A binder at this site has to satisfy two kinds of chemistry side by side. The target, a transposase family protein or possibly one domain of it, presents a strand with exposed backbone groups and acidic side chains, next to a greasy patch that includes a short helix. The binder, a nanobody, must make hydrogen bonds to the one while fitting snugly against the other.

Target sequence: MKSHQLLRCIFPDVLADYFDVVDIHESVSQFDFWLDERNFMEKSDHKLGTVSSYGFTSERVIQDFPLRGKAVYLHVRRRKWRDSSNGEIFTYSYDDLTAEGSRLSPEFVSFLKE

Starting nanobody: QVQLQESGGGLVQAGGSLRVSCAASGRTISDFYTAWFRQAPGKEREFLAAMVWGDLTLYGDSVRGRFTISRDYAKNSVDLQLDGLRPEDTAVYYCAAVEILGRIRNPESYAYWGQGTQVTVSS

A model of the two together, with the target as the first chain:
Amino acid sequence: MKSHQLLRCIFPDVLADYFDVVDIHESVSQFDFWLDERNFMEKSDHKLGTVSSYGFTSERVIQDFPLRGKAVYLHVRRRKWRDSSNGEIFTYSYDDLTAEGSRLSPEFVSFLKE
Amino acid sequence: QVQLQESGGGLVQAGGSLRVSCAASGRTISDFYTAWFRQAPGKEREFLAAMVWGDLTLYGDSVRGRFTISRDYAKNSVDLQLDGLRPEDTAVYYCAAVEILGRIRNPESYAYWGQGTQVTVSS
């Protein structure tokens, strides 16, 4: 069973669908979650693929809705991929994502489309 | 106050599987953030997996995809399924718990510890 169902209860759907929680810190006043984008573009069992993970972007910190009375900060890193067939380094663009109808600020939506 | 008891360790051949269990007494295990760590001789304790707010799970990099943490309400336990075991997985496996989490991957964040269960993987 995958943990992304639980992430939908805490995080915006795009984060629950495409990101892993890799660290958590709780203090008296806040939660901090570190989210790394999953390596979903690499097809490790697909011999035709030339795409592999190529590190991460700098993290972006966003404030989300409070949880159990504490502020929530999400430390989000986007993954980079490299296509060895042409040398391109790229990120996944969430082209259909909008701030309207999501729990994301316009700035964060722009971040996910960079 | 809670007491933690690990079980399920033992000797297994490489490639094999084991299930280790962390049973709590005194209080319901779901009242706590619960994590599994391991320690091989001469090494620091290594974070393996944690369970937070019921079903939210996190995994250490070395075990992602091989180990699965789960909760068993009937046994009041948090279990760790160990698949694809390798000789380097040989260690004492520890369960830890805390009411208010500091840093989830840091052993110093945890207030309650079991005595550990030995897992030995032979080639």

Nothing here is measured: the structures are predictions, and each change is judged by how the prediction model scores the interface. Residues are numbered sequentially along each chain, not by an antibody scheme.

At the start, the nanobody's CDR3 runs along the target strand from Val22 to Glu26, and Tyr33 in CDR1 hydrogen bonds to that same glutamate. CDR2 covers the hydrophobic patch, using Trp53, Leu56 and Leu58. Each round alters the working design, meaning the best one so far, and is compared with it.

The first round tries L101R in CDR3, where the leucine's backbone hydrogen bonds to the target's Glu26. Computed binding goes down, and the leucine stays. The model cannot place this variant with confidence, so there are no new contacts to interpret. An arginine near a glutamate looks attractive, but opposite charges alone do not guarantee a fit.

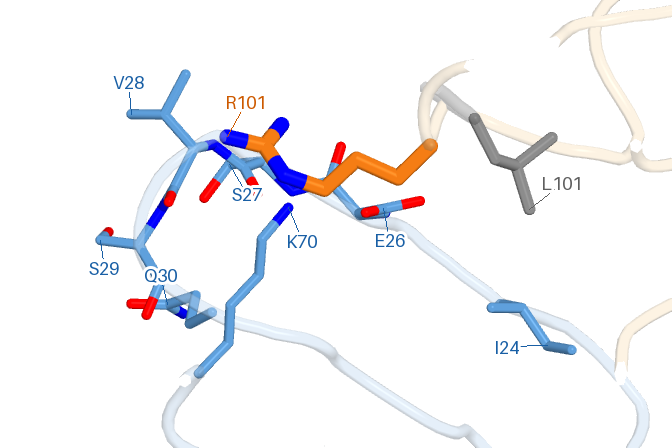
L101R laid onto the earlier design's pose near the target's Ile24 and Glu26, with the old side chain gray, the new one orange and target residues blue. The close-ups each come from a single predicted structure, whose polar contacts are dashed; only those that persist from model to model count as bonds in the text.

Round two makes L58V in CDR2. The leucine lies across the target's Val21, Val22, Asp23 and Ile24. This variant ranks higher and becomes the working design. Valine keeps the hydrophobic partners and lets go of Asp23, which suggests that a shorter side chain covers the useful surface without crowding the acid.

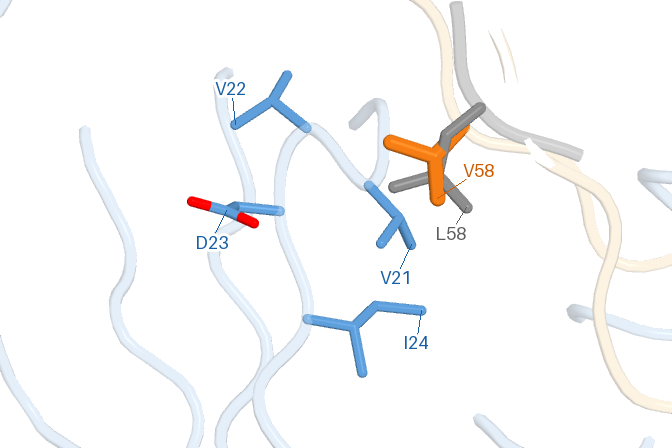
L58V beside the target strand from Val21 to Ile24.

Next comes D55I, at a CDR2 aspartate that only grazes the target's Lys2, Ser3 and Leu6. The change is predicted to strengthen binding and is carried forward. Isoleucine settles against the target's Leu6 and Ile10, while the neighboring binder residue, Leu56, picks up Val21, Ile24 and Phe33. Replacing a poorly engaged charge with hydrocarbon probably lets the loop sit more closely on the greasy patch.

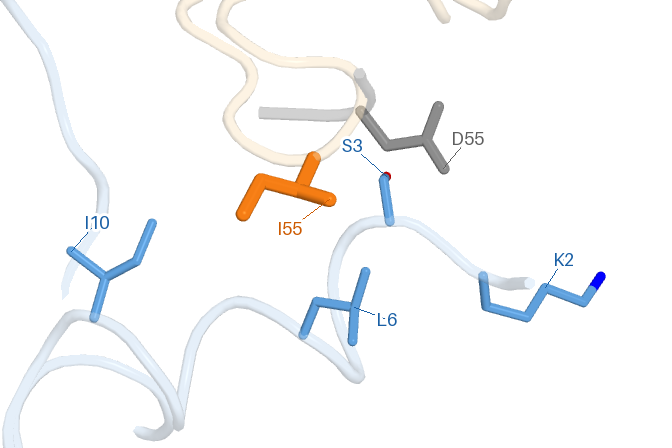
D55I with the target's Lys2, Ser3, Leu6 and Ile10.

In round four, G102L puts a side chain on a CDR3 glycine whose backbone pairs with that of the target's Glu26. Predicted affinity is lower, so glycine remains. The leucine's backbone bonds to the target's His25 instead, and the binder's Leu101 loses its own bond to Glu26. In this version of the loop, the added bulk seems to disturb the alignment with the strand.

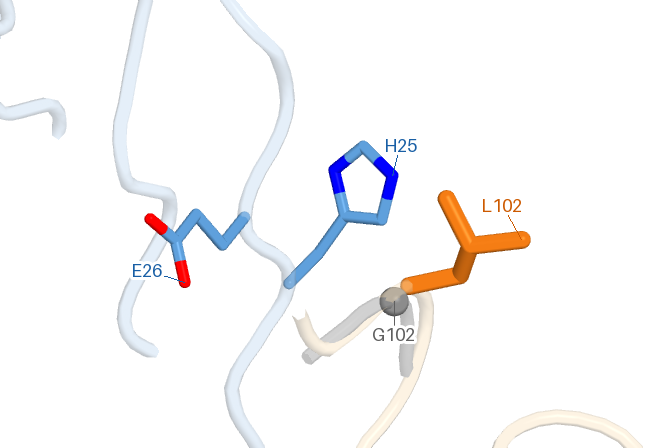
G102L next to the target's His25 and Glu26.

Round five, V58L, puts leucine back where the binder's valine touches the target's Val21, Val22 and Ile24. The result is far inferior by the score, and valine is retained. Leucine again reaches Asp23. Elsewhere the binder's Val52 meets the target's Ile24, and Leu101 loses its backbone bond to Glu26. The longer side chain may shift the whole nanobody, and both comparisons at this position favor the shorter one.

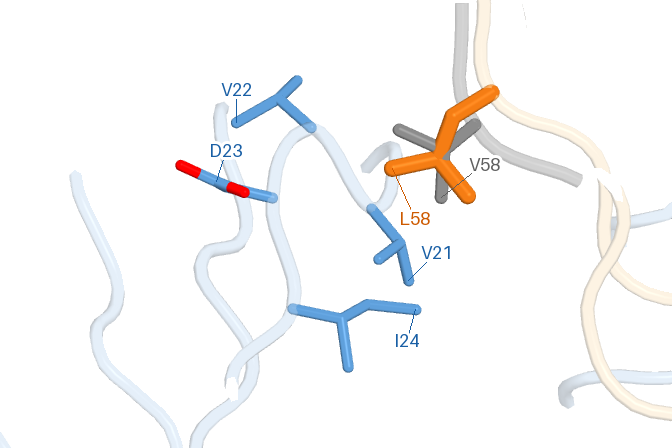
V58L against the target's Val21, Val22, Asp23 and Ile24.

R103T, in round six, replaces a CDR3 arginine that forms a salt bridge with the target's Asp23 and leans on His25 and Trp34. Computed binding is essentially unchanged, and the working design keeps arginine. Threonine offers just a hydrogen bond to His25. The salt bridge may be worth less than it looks, as is common for ion pairs that compete with water.

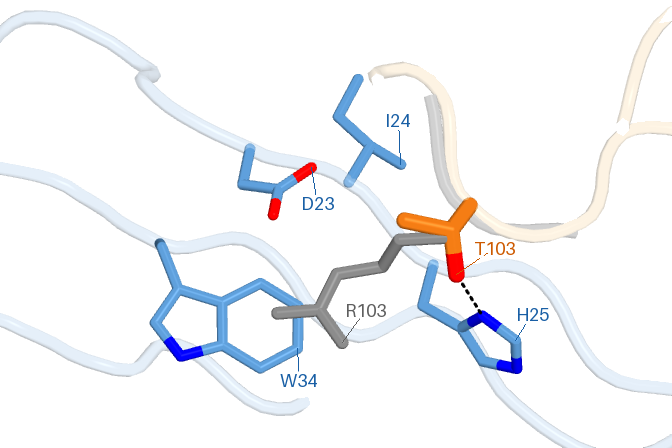
R103T among the target's Asp23, His25 and Trp34.

Round seven tests W53F in CDR2, where the tryptophan nestles among the target's Ile10, Phe31, Phe33, Leu67 and Arg68. The variant ranks lower and is set aside. Phenylalanine holds Phe31, Leu67 and Arg68 but no longer reaches Ile10 or Phe33, and the binder's Val52 comes against Ile24. The smaller ring apparently leaves part of a broad hydrophobic surface uncovered.

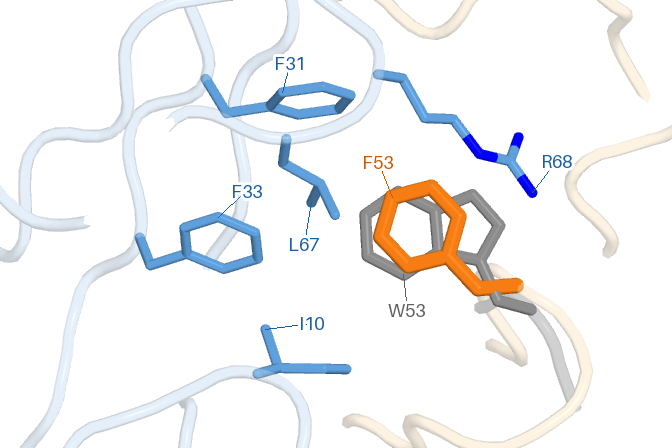
W53F with the target's Ile10, Phe31, Phe33, Leu67 and Arg68.

Round eight brings I104Y. This CDR3 isoleucine rests on the target's Asp23 and Ile24 and pairs backbone to backbone with the latter. Predicted affinity is much lower, so isoleucine stays. No reliable pose emerges, but a plausible reading is that a long aromatic side chain cannot fit while the two backbones remain paired.

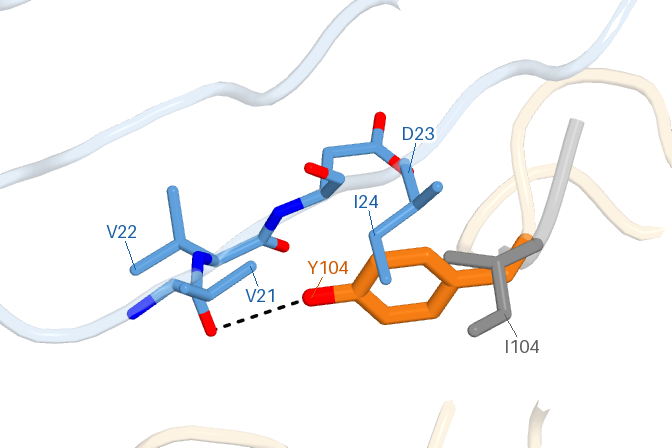
I104Y beside the target strand from Val21 to Ile24.

In round nine the change is R105I, at a CDR3 arginine that hydrogen bonds to the backbone of the target's Val22 and contacts Asp23. Computed binding goes up, giving a new working design. Isoleucine still touches Asp23, and the binder's backbone now bonds to that residue from both 104 and 105. In CDR2, Thr57 gains hydrogen bonds to the target's Ser3, although Trp53 lets go of Phe33 and Arg68, and Ile55 of Ile10. Beta-branched residues favor extended backbones, which may help CDR3 lie along the strand.

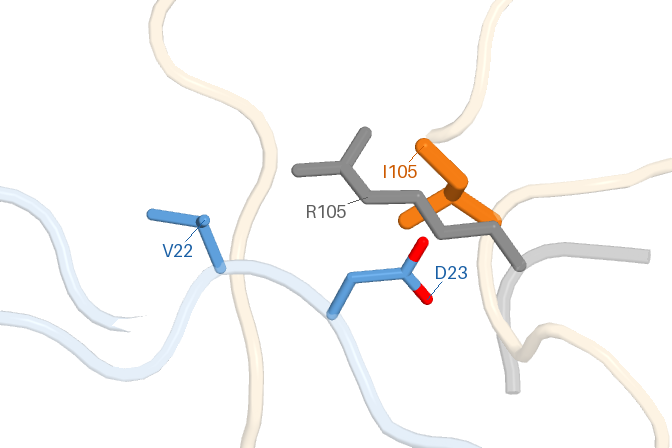
R105I near the target's Val22 and Asp23.

Round ten combines I100G and L101T in CDR3. Ile100 has no consistent contact with the target, while Leu101 by now rests on the target's Ile24 and Glu26. The pair is superior by the score, and both changes are kept. Glycine only brushes Glu26, and threonine His25 and Glu26, but the binder's Tyr33 now packs against that glutamate. Shedding bulk may make room for the tyrosine, though neither change can be credited separately.

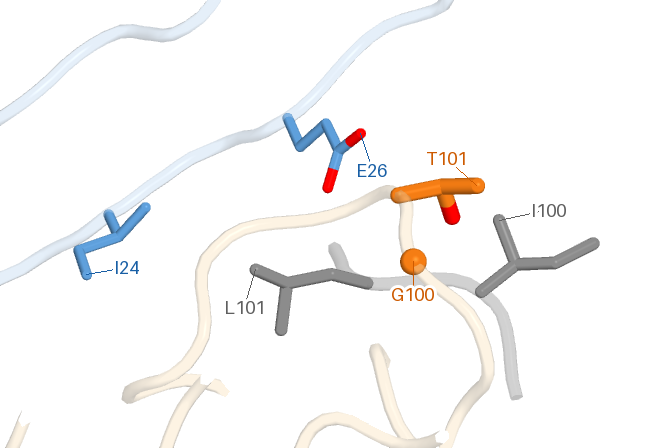
I100G and L101T with the target's Ile24 and Glu26.

Round eleven tries R103W, replacing the arginine that bridges to the target's Asp23 and lies on His25 and Trp34. This is predicted to weaken binding and is not adopted. Tryptophan touches the same residues without the salt bridge. In CDR2, Thr57 loses its bonds to the target's Ser3, Trp53 trades Leu6 for Phe33 and Arg68, and Leu56 gains Phe33. Since threonine manages without the charge, the likelier trouble is a bulky ring shifting the pose.

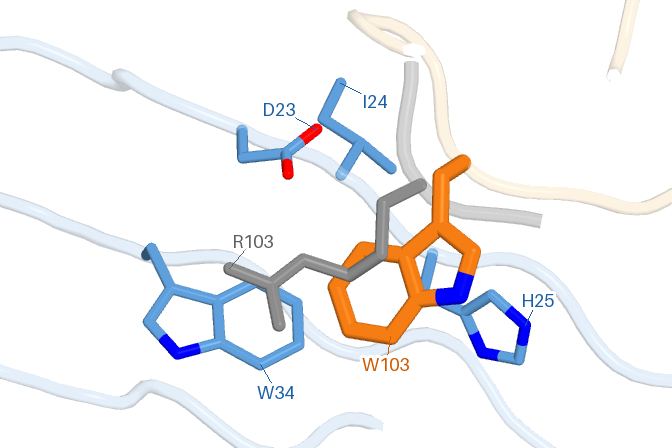
R103W among the target's Asp23, His25 and Trp34.

G102L returns in round twelve, when the binder's glycine only lightly touches the target's Ile24, His25 and Glu26. The variant ranks about level, and glycine is left in place. This time the leucine's backbone pairs with that of Glu26. Unlike in round four, there is no backbone bond here to lose, which may explain why the same change now costs nothing apparent.

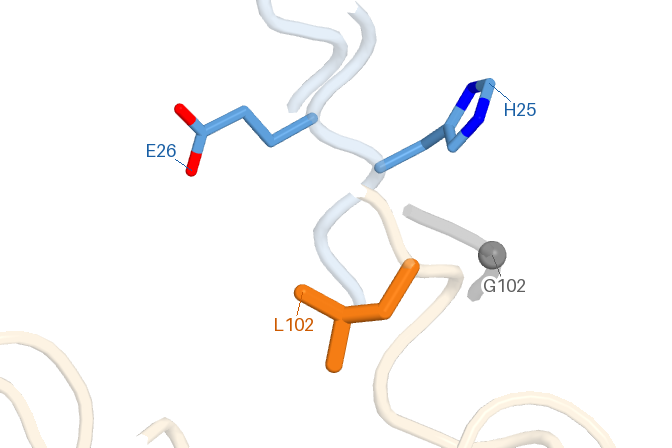
G102L alongside the target's His25 and Glu26.

Round thirteen makes I104T. The binder's isoleucine now packs against the target's Asp23 and Ile24 and bonds to both through its backbone. Computed binding goes down sharply, and the change is dropped. The model finds no dependable placement. Threonine keeps the beta branch but is smaller and polar, so branching alone seems insufficient without isoleucine's hydrophobic surface.

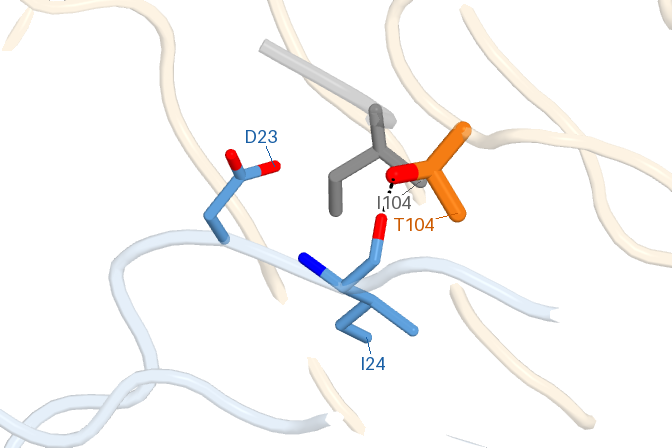
I104T at the target's Asp23 and Ile24.

Round fourteen pairs G100A with R103N. The binder's glycine just skims the target's Glu26, and its arginine holds Asp23, His25 and Trp34. Together the changes rank lower, and neither is kept. Alanine also skims Glu26, while asparagine hydrogen bonds to Asp23 and touches His25 but misses Trp34. The binder's Thr57 loses packing and its backbone bond at the target's Ser3, and Trp53 exchanges Leu6 for Arg68. That loosening from the helix may matter, but either change could be responsible.

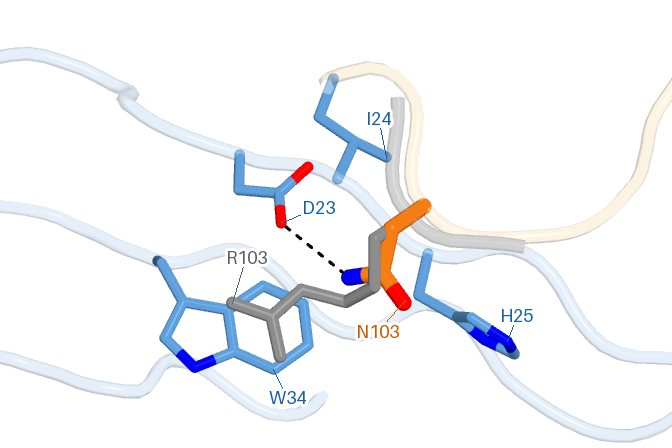
R103N with the target's Asp23, Ile24, His25 and Trp34.

In round fifteen, I104H replaces the isoleucine seated on the target's Asp23 and Ile24. The variant is far inferior by the score, and the working design stands. As with tyrosine and threonine, the model cannot settle on a pose. All of these replacements add polarity and alter shape, suggesting a close-fitting, nonpolar seat beside the paired backbones.

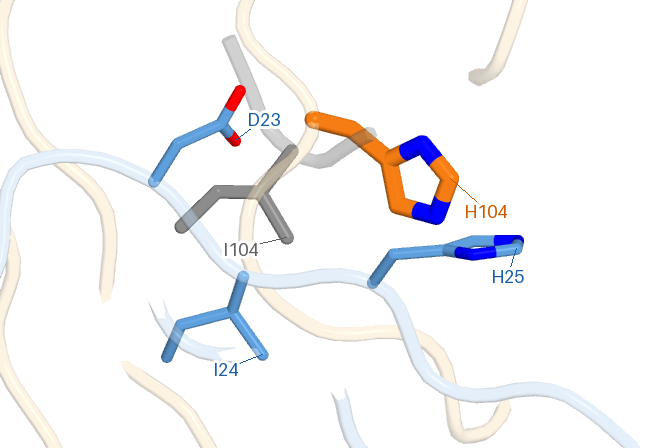
I104H laid onto the earlier design's pose by the target's Asp23, Ile24 and His25.

Round sixteen, R103K, swaps one positive charge for another where the binder's arginine meets the target's Asp23, His25 and Trp34. Predicted affinity is about the same, so arginine stays. Lysine touches Asp23 and Trp34 without forming a salt bridge, and the binder's Trp53 regains the target's Phe33. Once more the ion pair appears dispensable.

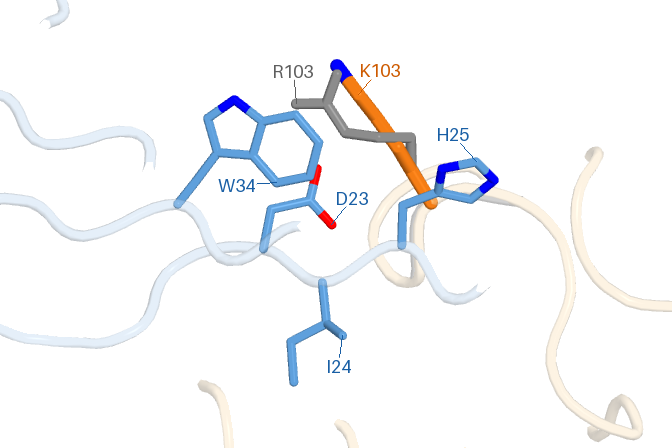
R103K near the target's Asp23, His25 and Trp34.

Round seventeen turns to CDR2 with L56F, at a leucine that contacts the target's Leu7 and Ile24. Computed binding goes down, and leucine is retained. Phenylalanine adds Leu6 and Val21, but its neighbors move. The binder's Trp53 gives up Leu6 and Leu67 for Phe33 and a hydrogen bond to Glu26, and Thr57 stops packing on Ser3. The ring probably gains its contacts at the expense of the rest of the loop.

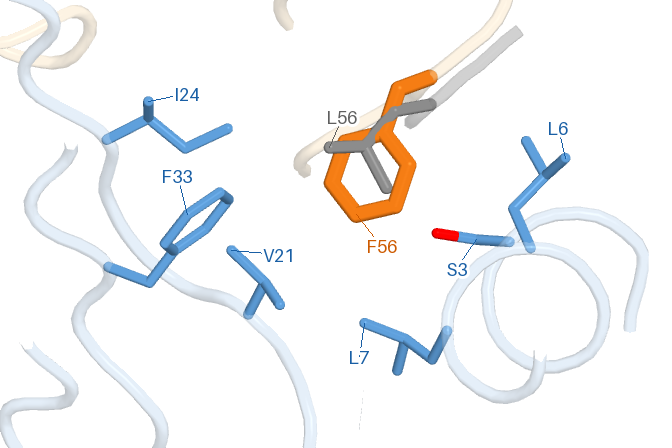
L56F with the target's Leu6, Leu7, Val21 and Ile24.

L56W, in round eighteen, puts a larger ring in place of the same leucine between the target's Leu7 and Ile24. It ranks much lower and is discarded. Tryptophan lies against Leu6, Leu7, Ile10 and Phe11 but leaves Ile24. Again the binder's Trp53 loses Leu6, and Thr57 its packing on Ser3. The penalty grows with ring size, consistent with a space that leucine already fills.

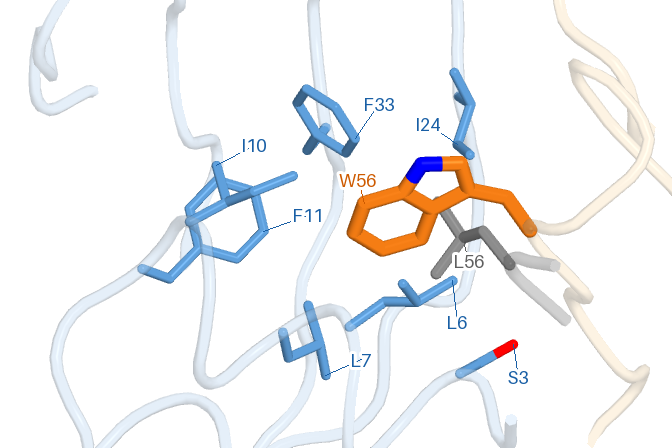
L56W among the target's Leu6, Leu7, Ile10, Phe11 and Ile24.

Round nineteen revisits R103T, with the binder's arginine still salt-bridged to the target's Asp23 and touching His25 and Trp34. By the score the two designs are comparable, and arginine remains. Threonine again bonds to His25. The binder's Gly102 gains backbone pairing with Glu26 while Ile104 loses its backbone bond to Asp23, a trade that may roughly balance.

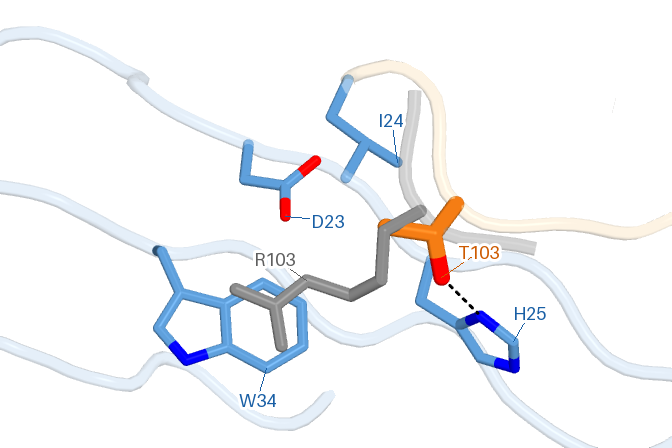
R103T beside the target's Asp23, His25 and Trp34.

The best design overall carries D55I, L58V, I100G, L101T and R105I. It ranks far higher than the starting nanobody, and its interface is confidently predicted.

Final nanobody: QVQLQESGGGLVQAGGSLRVSCAASGRTISDFYTAWFRQAPGKEREFLAAMVWGILTVYGDSVRGRFTISRDYAKNSVDLQLDGLRPEDTAVYYCAAVEGTGRIINPESYAYWGQGTQVTVSS

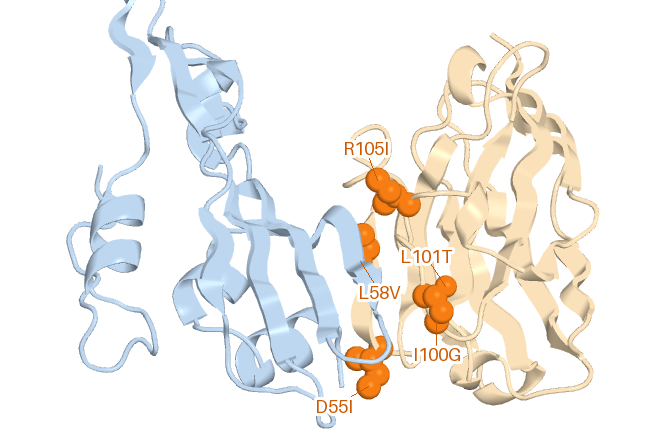
The whole final complex, with the target pale blue, the binder pale orange and side chains that differ from the start shown as orange spheres.

The predictions favor a binder that grips the target strand at Asp23 and Ile24 through backbone hydrogen bonds. Isoleucine at binder position 104 is central to this, with tyrosine, threonine and histidine all heavily penalized, and isoleucine is preferred to arginine at 105. Near the target's Glu26, the favored arrangement is Tyr33 on the acid, with glycine and threonine together at 100 and 101. Leucine at 102 brings no advantage.

On the hydrophobic side, the predictions reward matching size to space. Binder position 53 prefers tryptophan's broad ring against Leu6, Phe31 and Leu67, and 55 prefers isoleucine to aspartate beside Leu6. Position 56 wants leucine between Leu7 and Ile24, and 58 wants the shorter valine over Val21, Val22 and Ile24. The binder's Thr57 bonds to the target's Ser3 and framework Arg64 forms a salt bridge with Asp20, though neither position was varied.

Charge pairing seems to count for less than the acidic strand suggests, since position 103 does about equally well with arginine, lysine or threonine. What the predictions advise against is arginine at 101, polar replacements at 104, tryptophan at 103, and extra bulk at 56 or 58, even when it adds contacts.